# Editing a nanobody against the Obg domain

A glutamate on a β-strand, ringed by the binder's arginines and tyrosines, marked the centre of this site on the Obg domain of the GTPase Obg from Gloeobacter violaceus. All structures and outcomes here were computed, and none was checked by experiment.

Target sequence: MQFIDRSEIEVEGGRGGDGMVAYRREKYVPAGGPAGGDGGHGGAVVLEATANLQTLLDFKYRHRFEADDGTKGGPKNLTGAKGKDLVIAVPCGTVVQDAVTGETIGDLTEPGQRLVVAVGGRGGHGNTHFASNQNRAPDYATEGRLGQQRKLLLELKLL

Starting nanobody: DVQLVESGGGLVHPGGSLRLSCAASGRTFSIYYMGWFRQAPGKDREFVAAIRSRDGKTYYADSVQGRFTISRDNDKNSVYLQMNSLKPEDTAVYYCAAAERRGVIDSAGQYDYWGRGTQVTVSS

The two are predicted to dock like this:
Amino acid sequence: MQFIDRSEIEVEGGRGGDGMVAYRREKYVPAGGPAGGDGGHGGAVVLEATANLQTLLDFKYRHRFEADDGTKGGPKNLTGAKGKDLVIAVPCGTVVQDAVTGETIGDLTEPGQRLVVAVGGRGGHGNTHFASNQNRAPDYATEGRLGQQRKLLLELKLL
Amino acid sequence: DVQLVESGGGLVHPGGSLRLSCAASGRTFSIYYMGWFRQAPGKDREFVAAIRSRDGKTYYADSVQGRFTISRDNDKNSVYLQMNSLKPEDTAVYYCAAAERRGVIDSAGQYDYWGRGTQVTVSS
Repeated sequence: MQFIDRSEIEVEGGRGGDGMVAYRREKYVPAGGPAGGDGGHGGAVVLEATANLQTLLDFKYRHRFEADDGTKGGPKNLTGAKGKDLVIAVPCGTVVQDAVTGETIGDLTEPGQRLVVAVGGRGGHGNTHFASNQNRAPDYATEGRLGQQRKLLLELKLL
Repeated sequence: DVQLVESGGGLVHPGGSLRLSCAASGRTFSIYYMGWFRQAPGKDREFVAAIRSRDGKTYYADSVQGRFTISRDNDKNSVYLQMNSLKPEDTAVYYCAAAERRGVIDSAGQYDYWGRGTQVTVSS
């Protein structure tokens, strides 16, 4: 059985969904007020410790992980759906460092312990968010934010 | 639902170049990644390169970084692999693959659809 105690992986949280520009449709009114909803939050990449793994061998061929994006905001002020998190199993005893900065991000010691390693991006705001007395029907929305991108060093500690 | 057809394989000398093509047809609007894997005799299938459909971001295995370039033509639903500076170690059957979901880009299990493969042989 091959034993691997170090691996580098790339992780990316999901992008936030864009906000929407939409307007209420009202009979006999040419210009309705704003009705565009916000985009959904992107999903996170999460490591989870398990007693069922004893080595980092699973990462010999799996190096690049991306969580789901949030969805775009909808009409009638509907908020977009949050992106699904990506949960990645690692052995208990895995230490996680940012491979670029050298910073220790966490230490996964007990089964079921979780560590968020890349956060998702925030959703953008729909045009309803920008309404004011000075701008009662805004014609713009903002884009969702990118998720966090990281390169990680995973290291299995001997107990 | 999605069919993938590779072409462009062949025999080349070390240091030579080949360009692989993969044409996708069927329900291609749902494809999130397209990419290439290869398998040499007696070895595991390994990731080569992928491109993300939404924004064209590219991913490469370390063994081909700087020598291979993946690209796509959205109008033709096709991806290409330009392989330069070929080495005998690049000899393999090359498979086009497509995935309908985000996840693990360099895992074969991520990919839902596969082509039949095209042989690339790098020999003196």

Numbering runs sequentially along each chain, with no antibody scheme. The glutamate was target E66. The binder's CDR3 lay along its strand, pairing backbone to backbone through G103 and I105, while R52 in CDR2 formed salt bridges with target E12 and E66.

## Trial 1: G103->L

Binder G103 in CDR3 shared a backbone hydrogen bond with target E66. The G103->L variant was predicted to lose much strength against the starting design, which remained the current lead. No reliable pose emerged; a side chain here may strain the backbone pairing.

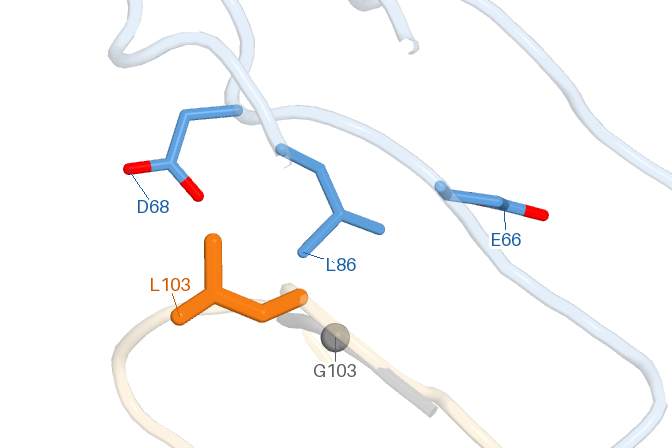
G103->L near target E66, D68 and L86, with the old side chain gray, the new one orange and target residues blue. These views use one predicted model apiece and draw its polar contacts as dashes; the text counts only contacts that most of the models share.

## Trial 2: R54->E

Binder R54 in CDR2 only grazed target D69. Carrying R54->E, the binder was expected to attach far less firmly than the current lead. Its placement became uncertain. So faint a contact hardly explained the loss, although a carboxylate near D69 could be repelled.

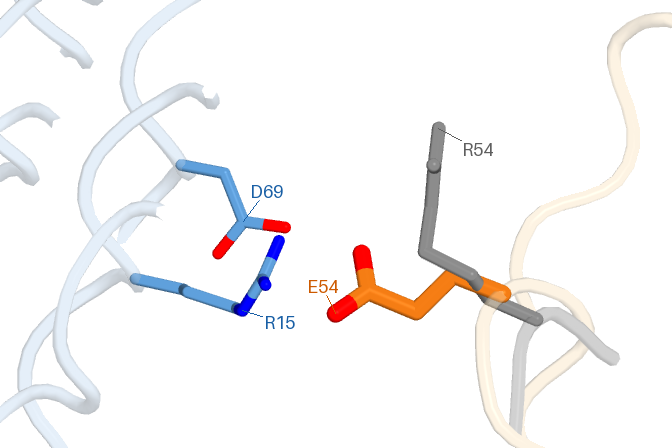
R54->E with target R15 and D69.

## Trial 3: K57->H

Binder K57 in CDR2 formed a salt bridge with target E12. Once K57->H was made, the modelled interaction was undermined. No dependable contacts could be read, but histidine, shorter and mostly neutral, probably could not replace that bridge.

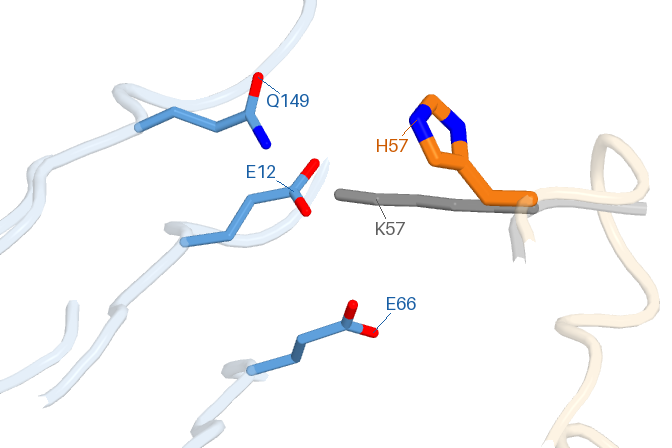
K57->H with target E12, E66 and Q149.

## Trial 4: V104->T

Binder V104 in CDR3 rested against target R62 and F65. When the binder took on V104->T, its predicted engagement was severely impaired. The pose was left unresolved. Threonine has nearly valine's shape, so the likely cost was a hydroxyl in a nonpolar contact.

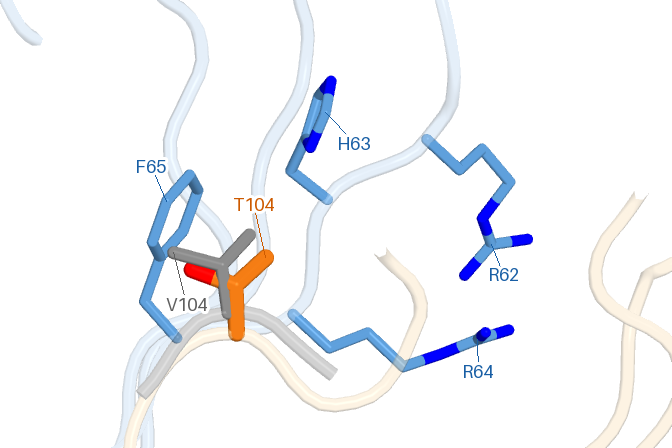
V104->T with target R62 through F65.

## Trial 5: D106->M

Binder D106 in CDR3 lay against target R62, formed a salt bridge with R64 and hydrogen-bonded to the H63 backbone. Introducing D106->M sharply lowered predicted binding. No convincing complex formed, presumably because methionine cannot reproduce those polar contacts.

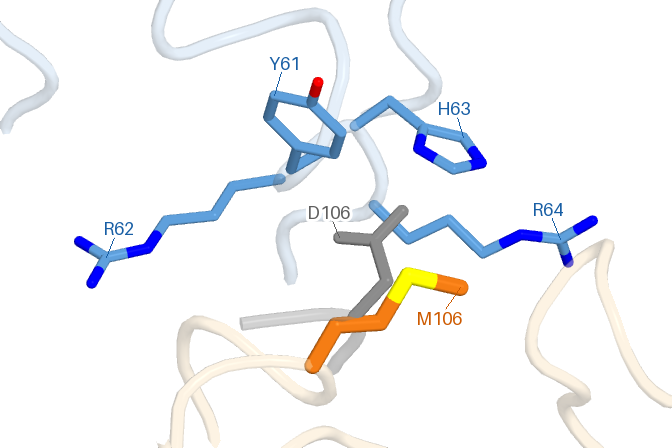
D106->M with target Y61 through R64.

## Trial 6: G103->Y and D106Q's position

G103->Y and D106->Q changed both the glycine paired with target E66 and the aspartate holding target R62 through R64. With both introduced, the computed complex was far weaker. Its geometry was unreliable, and either added bulk or lost charge could have been responsible.

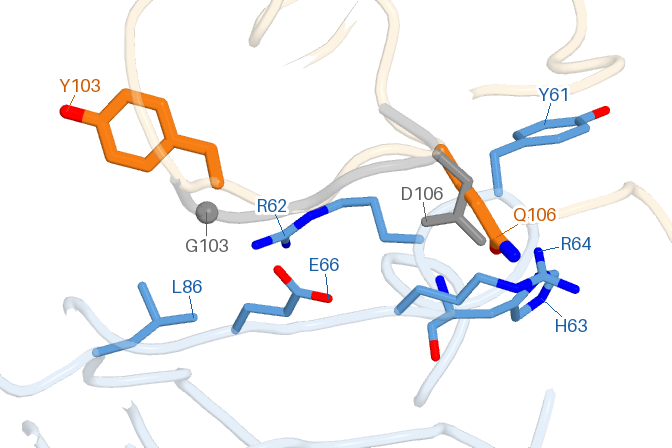
G103->Y and D106->Q laid onto the earlier design's pose, with target R62, R64, E66 and L86.

## Trial 7: Y33->K and G103->A

Binder Y33 in CDR1 touched and hydrogen-bonded to target E66, the backbone partner of binder G103. The variant with Y33->K and G103->A lost predicted strength against the current lead. It had no clear pose. Losing the ring or adding even a methyl at 103 may have disturbed the fit around E66.

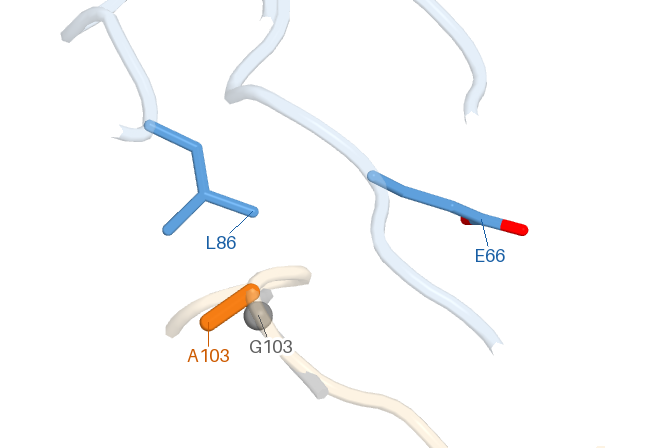
G103->A with target E66 and L86.

## Trial 8: Y33->W and R102->K

Binder Y33 contacted target E66, while R102 in CDR3 stretched along target E66 through D69, forming salt bridges at both ends. Carrying Y33->W and R102->K, the binder was predicted to attach more firmly, and it became the current lead.

W33 kept the tyrosine's contacts, and K102 kept the salt bridges while releasing target A67 and D68. Binder K57 gained a hydrogen bond to target Q149, and binder Y59 lost its bond to E66. Preserving the chemistry while changing the shapes may have eased the fit, though neither edit could be credited alone.

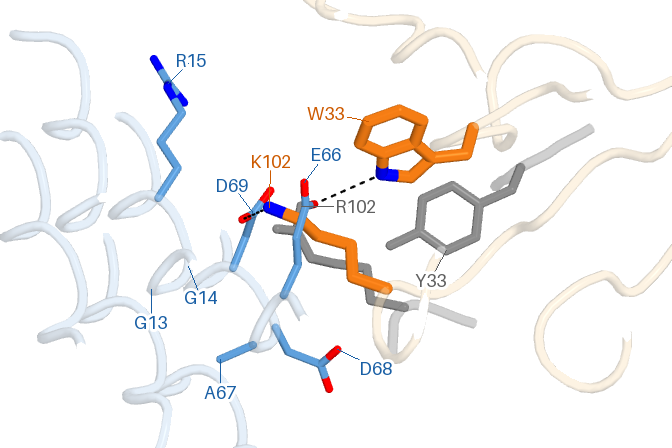
Y33->W and R102->K with target R15 and E66 through D69.

## Trial 9: G103->D and D106->E

Binder G103 still paired with target E66, and D106 now bonded to the backbones of target H63 and R64. Once G103->D and D106->E were made, the modelled interaction was badly undermined. No trustworthy pose remained. An acid beside E66 could be repelled, and glutamate at 106 might overreach.

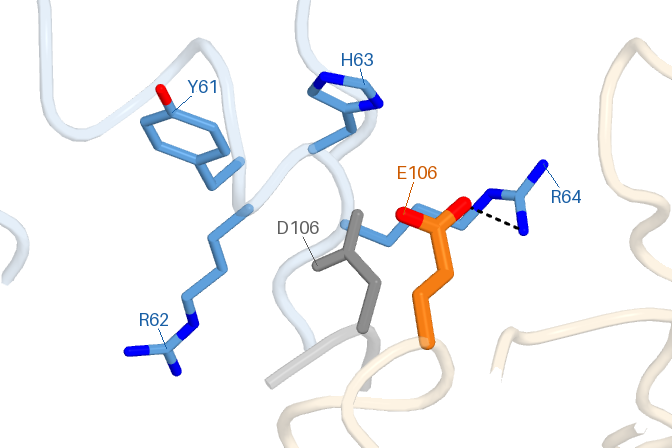
D106->E with target Y61 through R64.

## Trial 10: R54->D and Y59->K

In CDR2, binder R54 touched target R15 despite their like charges, and Y59 leaned on target R64. When the binder took on R54->D and Y59->K, its expected engagement was greatly impaired. Its contacts could not be assigned. Lysine may have repelled R64, or aspartate may have suited the neighbourhood of target D69 poorly.

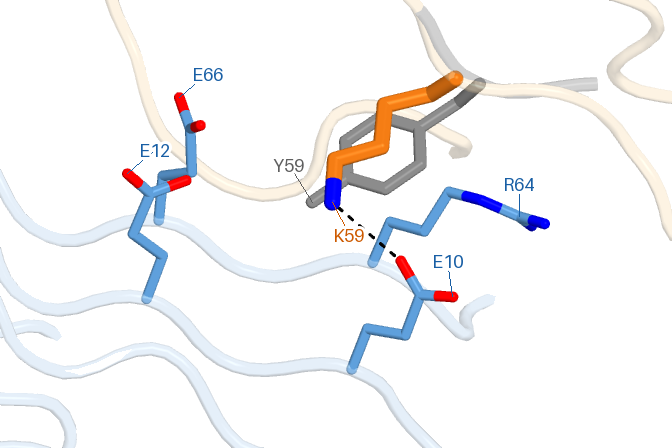
Y59->K with target E10, E12, R64 and E66.

## Trial 11: R54->Y and G103->Y

Tyrosines replaced the binder's arginine beside target R15 and its glycine opposite target E66. Introducing R54->Y and G103->Y lowered computed binding steeply. The binder found no definite position. Losing the glycine may have sufficed, so the effect at 54 stayed unknown.

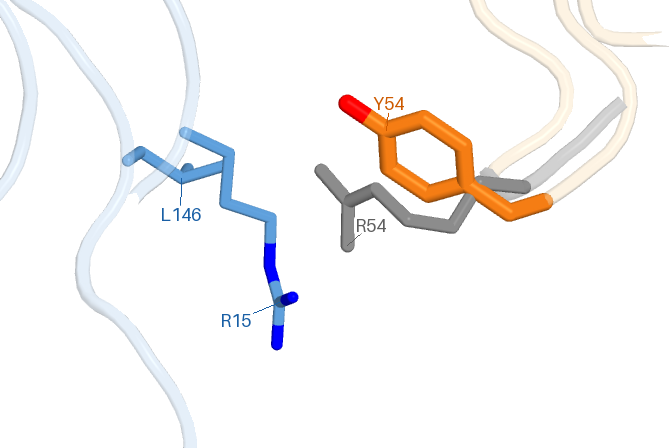
R54->Y laid onto the earlier design's pose, with target R15 and L146.

## Trial 12: G103->M and D106->N

Binder G103 held the backbone of target E66, and D106 bridged to target R64. When G103->M and D106->N were introduced, the predicted complex was much weaker. Its arrangement was doubtful. Asparagine keeps aspartate's size without its charge, but methionine at 103 could equally explain the drop.

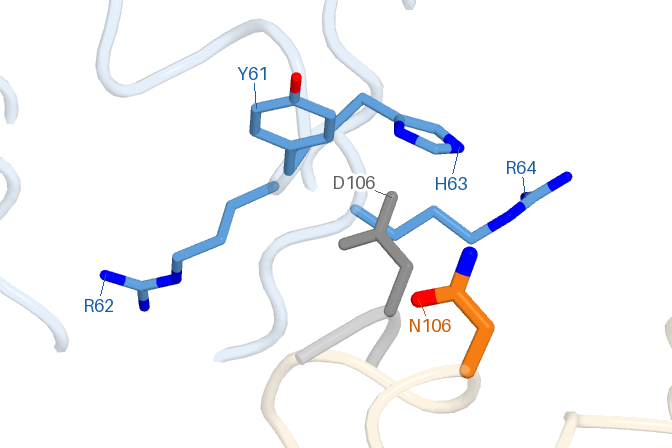
D106->N with target Y61 through R64.

## Trial 13: A99->K and S107->F

Neither A99 nor S107, both in the binder's CDR3, touched the target consistently. The variant with A99->K and S107->F gained predicted strength over the current lead and replaced it. F107 settled against target R62, while K99 made no lasting contact. An aromatic face against arginine was a plausible source of the gain, though an indirect contribution from K99 remained possible.

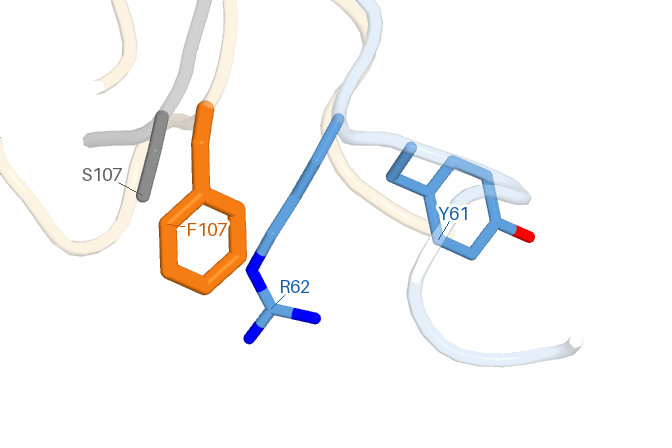
S107->F with target Y61 and R62.

## Trial 14: V104->L and D106->P

Binder V104 sat against target R62 and F65, and D106 hydrogen-bonded to target H63 and R64. Carrying V104->L and D106->P, the binder was expected to hold far less firmly. No credible pose resulted. Proline removes the carboxylate and constrains the backbone, which may have masked any effect of leucine.

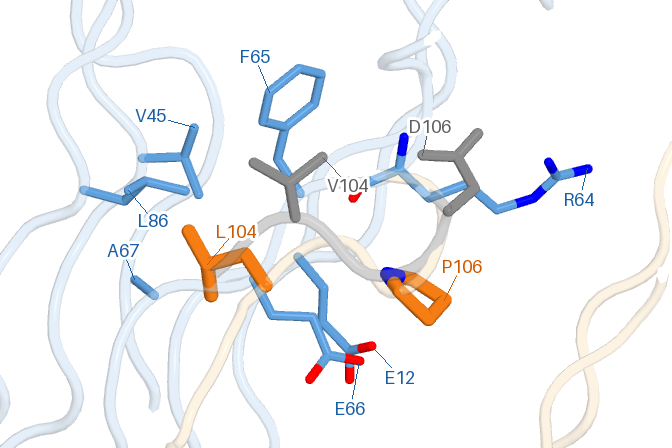
V104->L and D106->P laid onto the earlier design's pose, with target R64, F65, E66 and L86.

## Trial 15: W33->H

Binder W33 lay against target E66 and hydrogen-bonded to it. Once W33->H was made, the modelled interaction was strengthened, and this became the current lead.

H33 had no persistent target contact, and binder K57 lost its bond to target Q149. However, binder R54 gained salt bridges with target D18 and D69 and a hydrogen bond to the target G16 backbone. The benefit was probably indirect, with the smaller ring letting neighbouring loops settle differently.

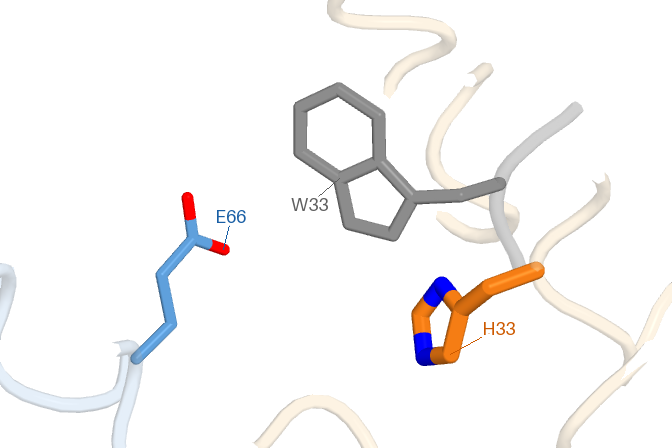
W33->H with target E66.

## Trial 16: R101->K and G103->K

Binder R101 in CDR3 formed a salt bridge with target D68, close to the like charge of target K84, while G103 paired with target E66. When the binder took on R101->K and G103->K, its predicted engagement was impaired.

K103 kept the backbone bond and reached target L86, so a side chain could fit there. K101 lost hold of D68, however, and binder R54 released target G16 and D18. Those losses, or strain at 103, may have outweighed the new contact.

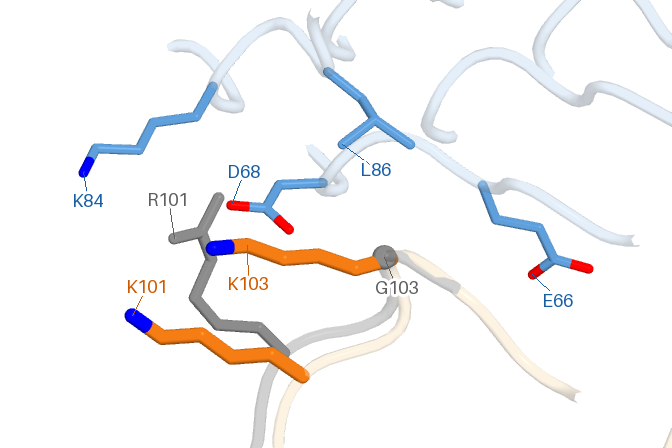
R101->K and G103->K with target E66, D68, K84 and L86.

## Trial 17: V104->I and Q110->D

Binder V104 contacted target R62 and F65, whereas Q110, further along CDR3, had no regular target partner. Introducing V104->I and Q110->D raised predicted binding, and both edits were kept.

I104 retained valine's partners, D110 made no stable contact, and binder R54 let go of target R15, G16 and D18. These contacts did not explain the gain, although isoleucine may have filled the space more fully.

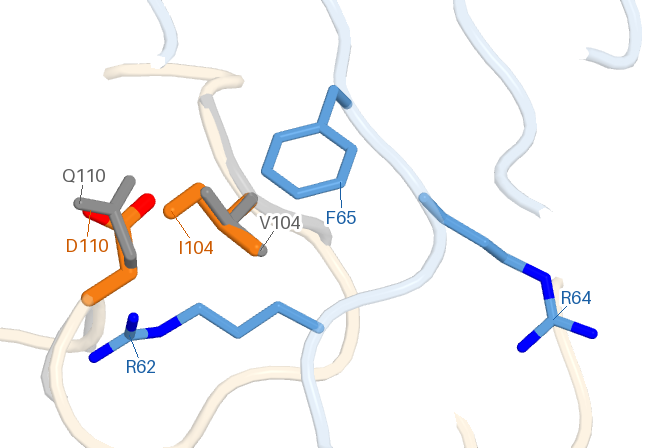
V104->I and Q110->D with target R62, R64 and F65.

## What this target wants from a binder

The design from trial 17 was the best overall, with a confidently modelled interface and far better predicted binding than the start. It carried Y33->H, A99->K, R102->K, V104->I, S107->F and Q110->D.

Final nanobody: DVQLVESGGGLVHPGGSLRLSCAASGRTFSIYHMGWFRQAPGKDREFVAAIRSRDGKTYYADSVQGRFTISRDNDKNSVYLQMNSLKPEDTAVYYCAAKERKGIIDFAGDYDYWGRGTQVTVSS

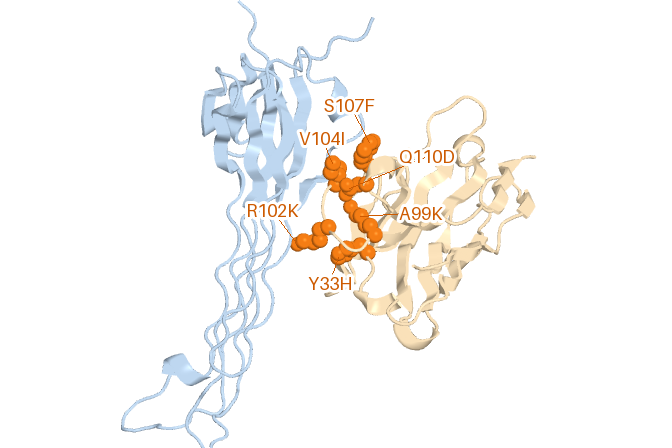
The final complex, with the target pale blue, the binder pale orange and side chains that differ from the start as orange spheres.

The predictions favored a CDR3 paired with the target strand, G103 opposite target E66 and I105 opposite target R64. They favored a β-branched hydrophobic residue at binder 104 against target R62 and F65, aspartate at 106 for the backbone of target H63 and R64, and possibly an aromatic ring at 107. Around this core, positive binder side chains met the target's acids: R52 with E12 and E66, K57 with E12, R101 with D68, and R54 and K102 with D69. Binder Y59 also held E66, while position 33 needed no direct contact.

The predictions argued against threonine at 104, histidine at 57 and an acid at 54. Every variant that replaced G103 or D106 also fared worse, and although most carried a second edit, the computed results favored leaving both alone.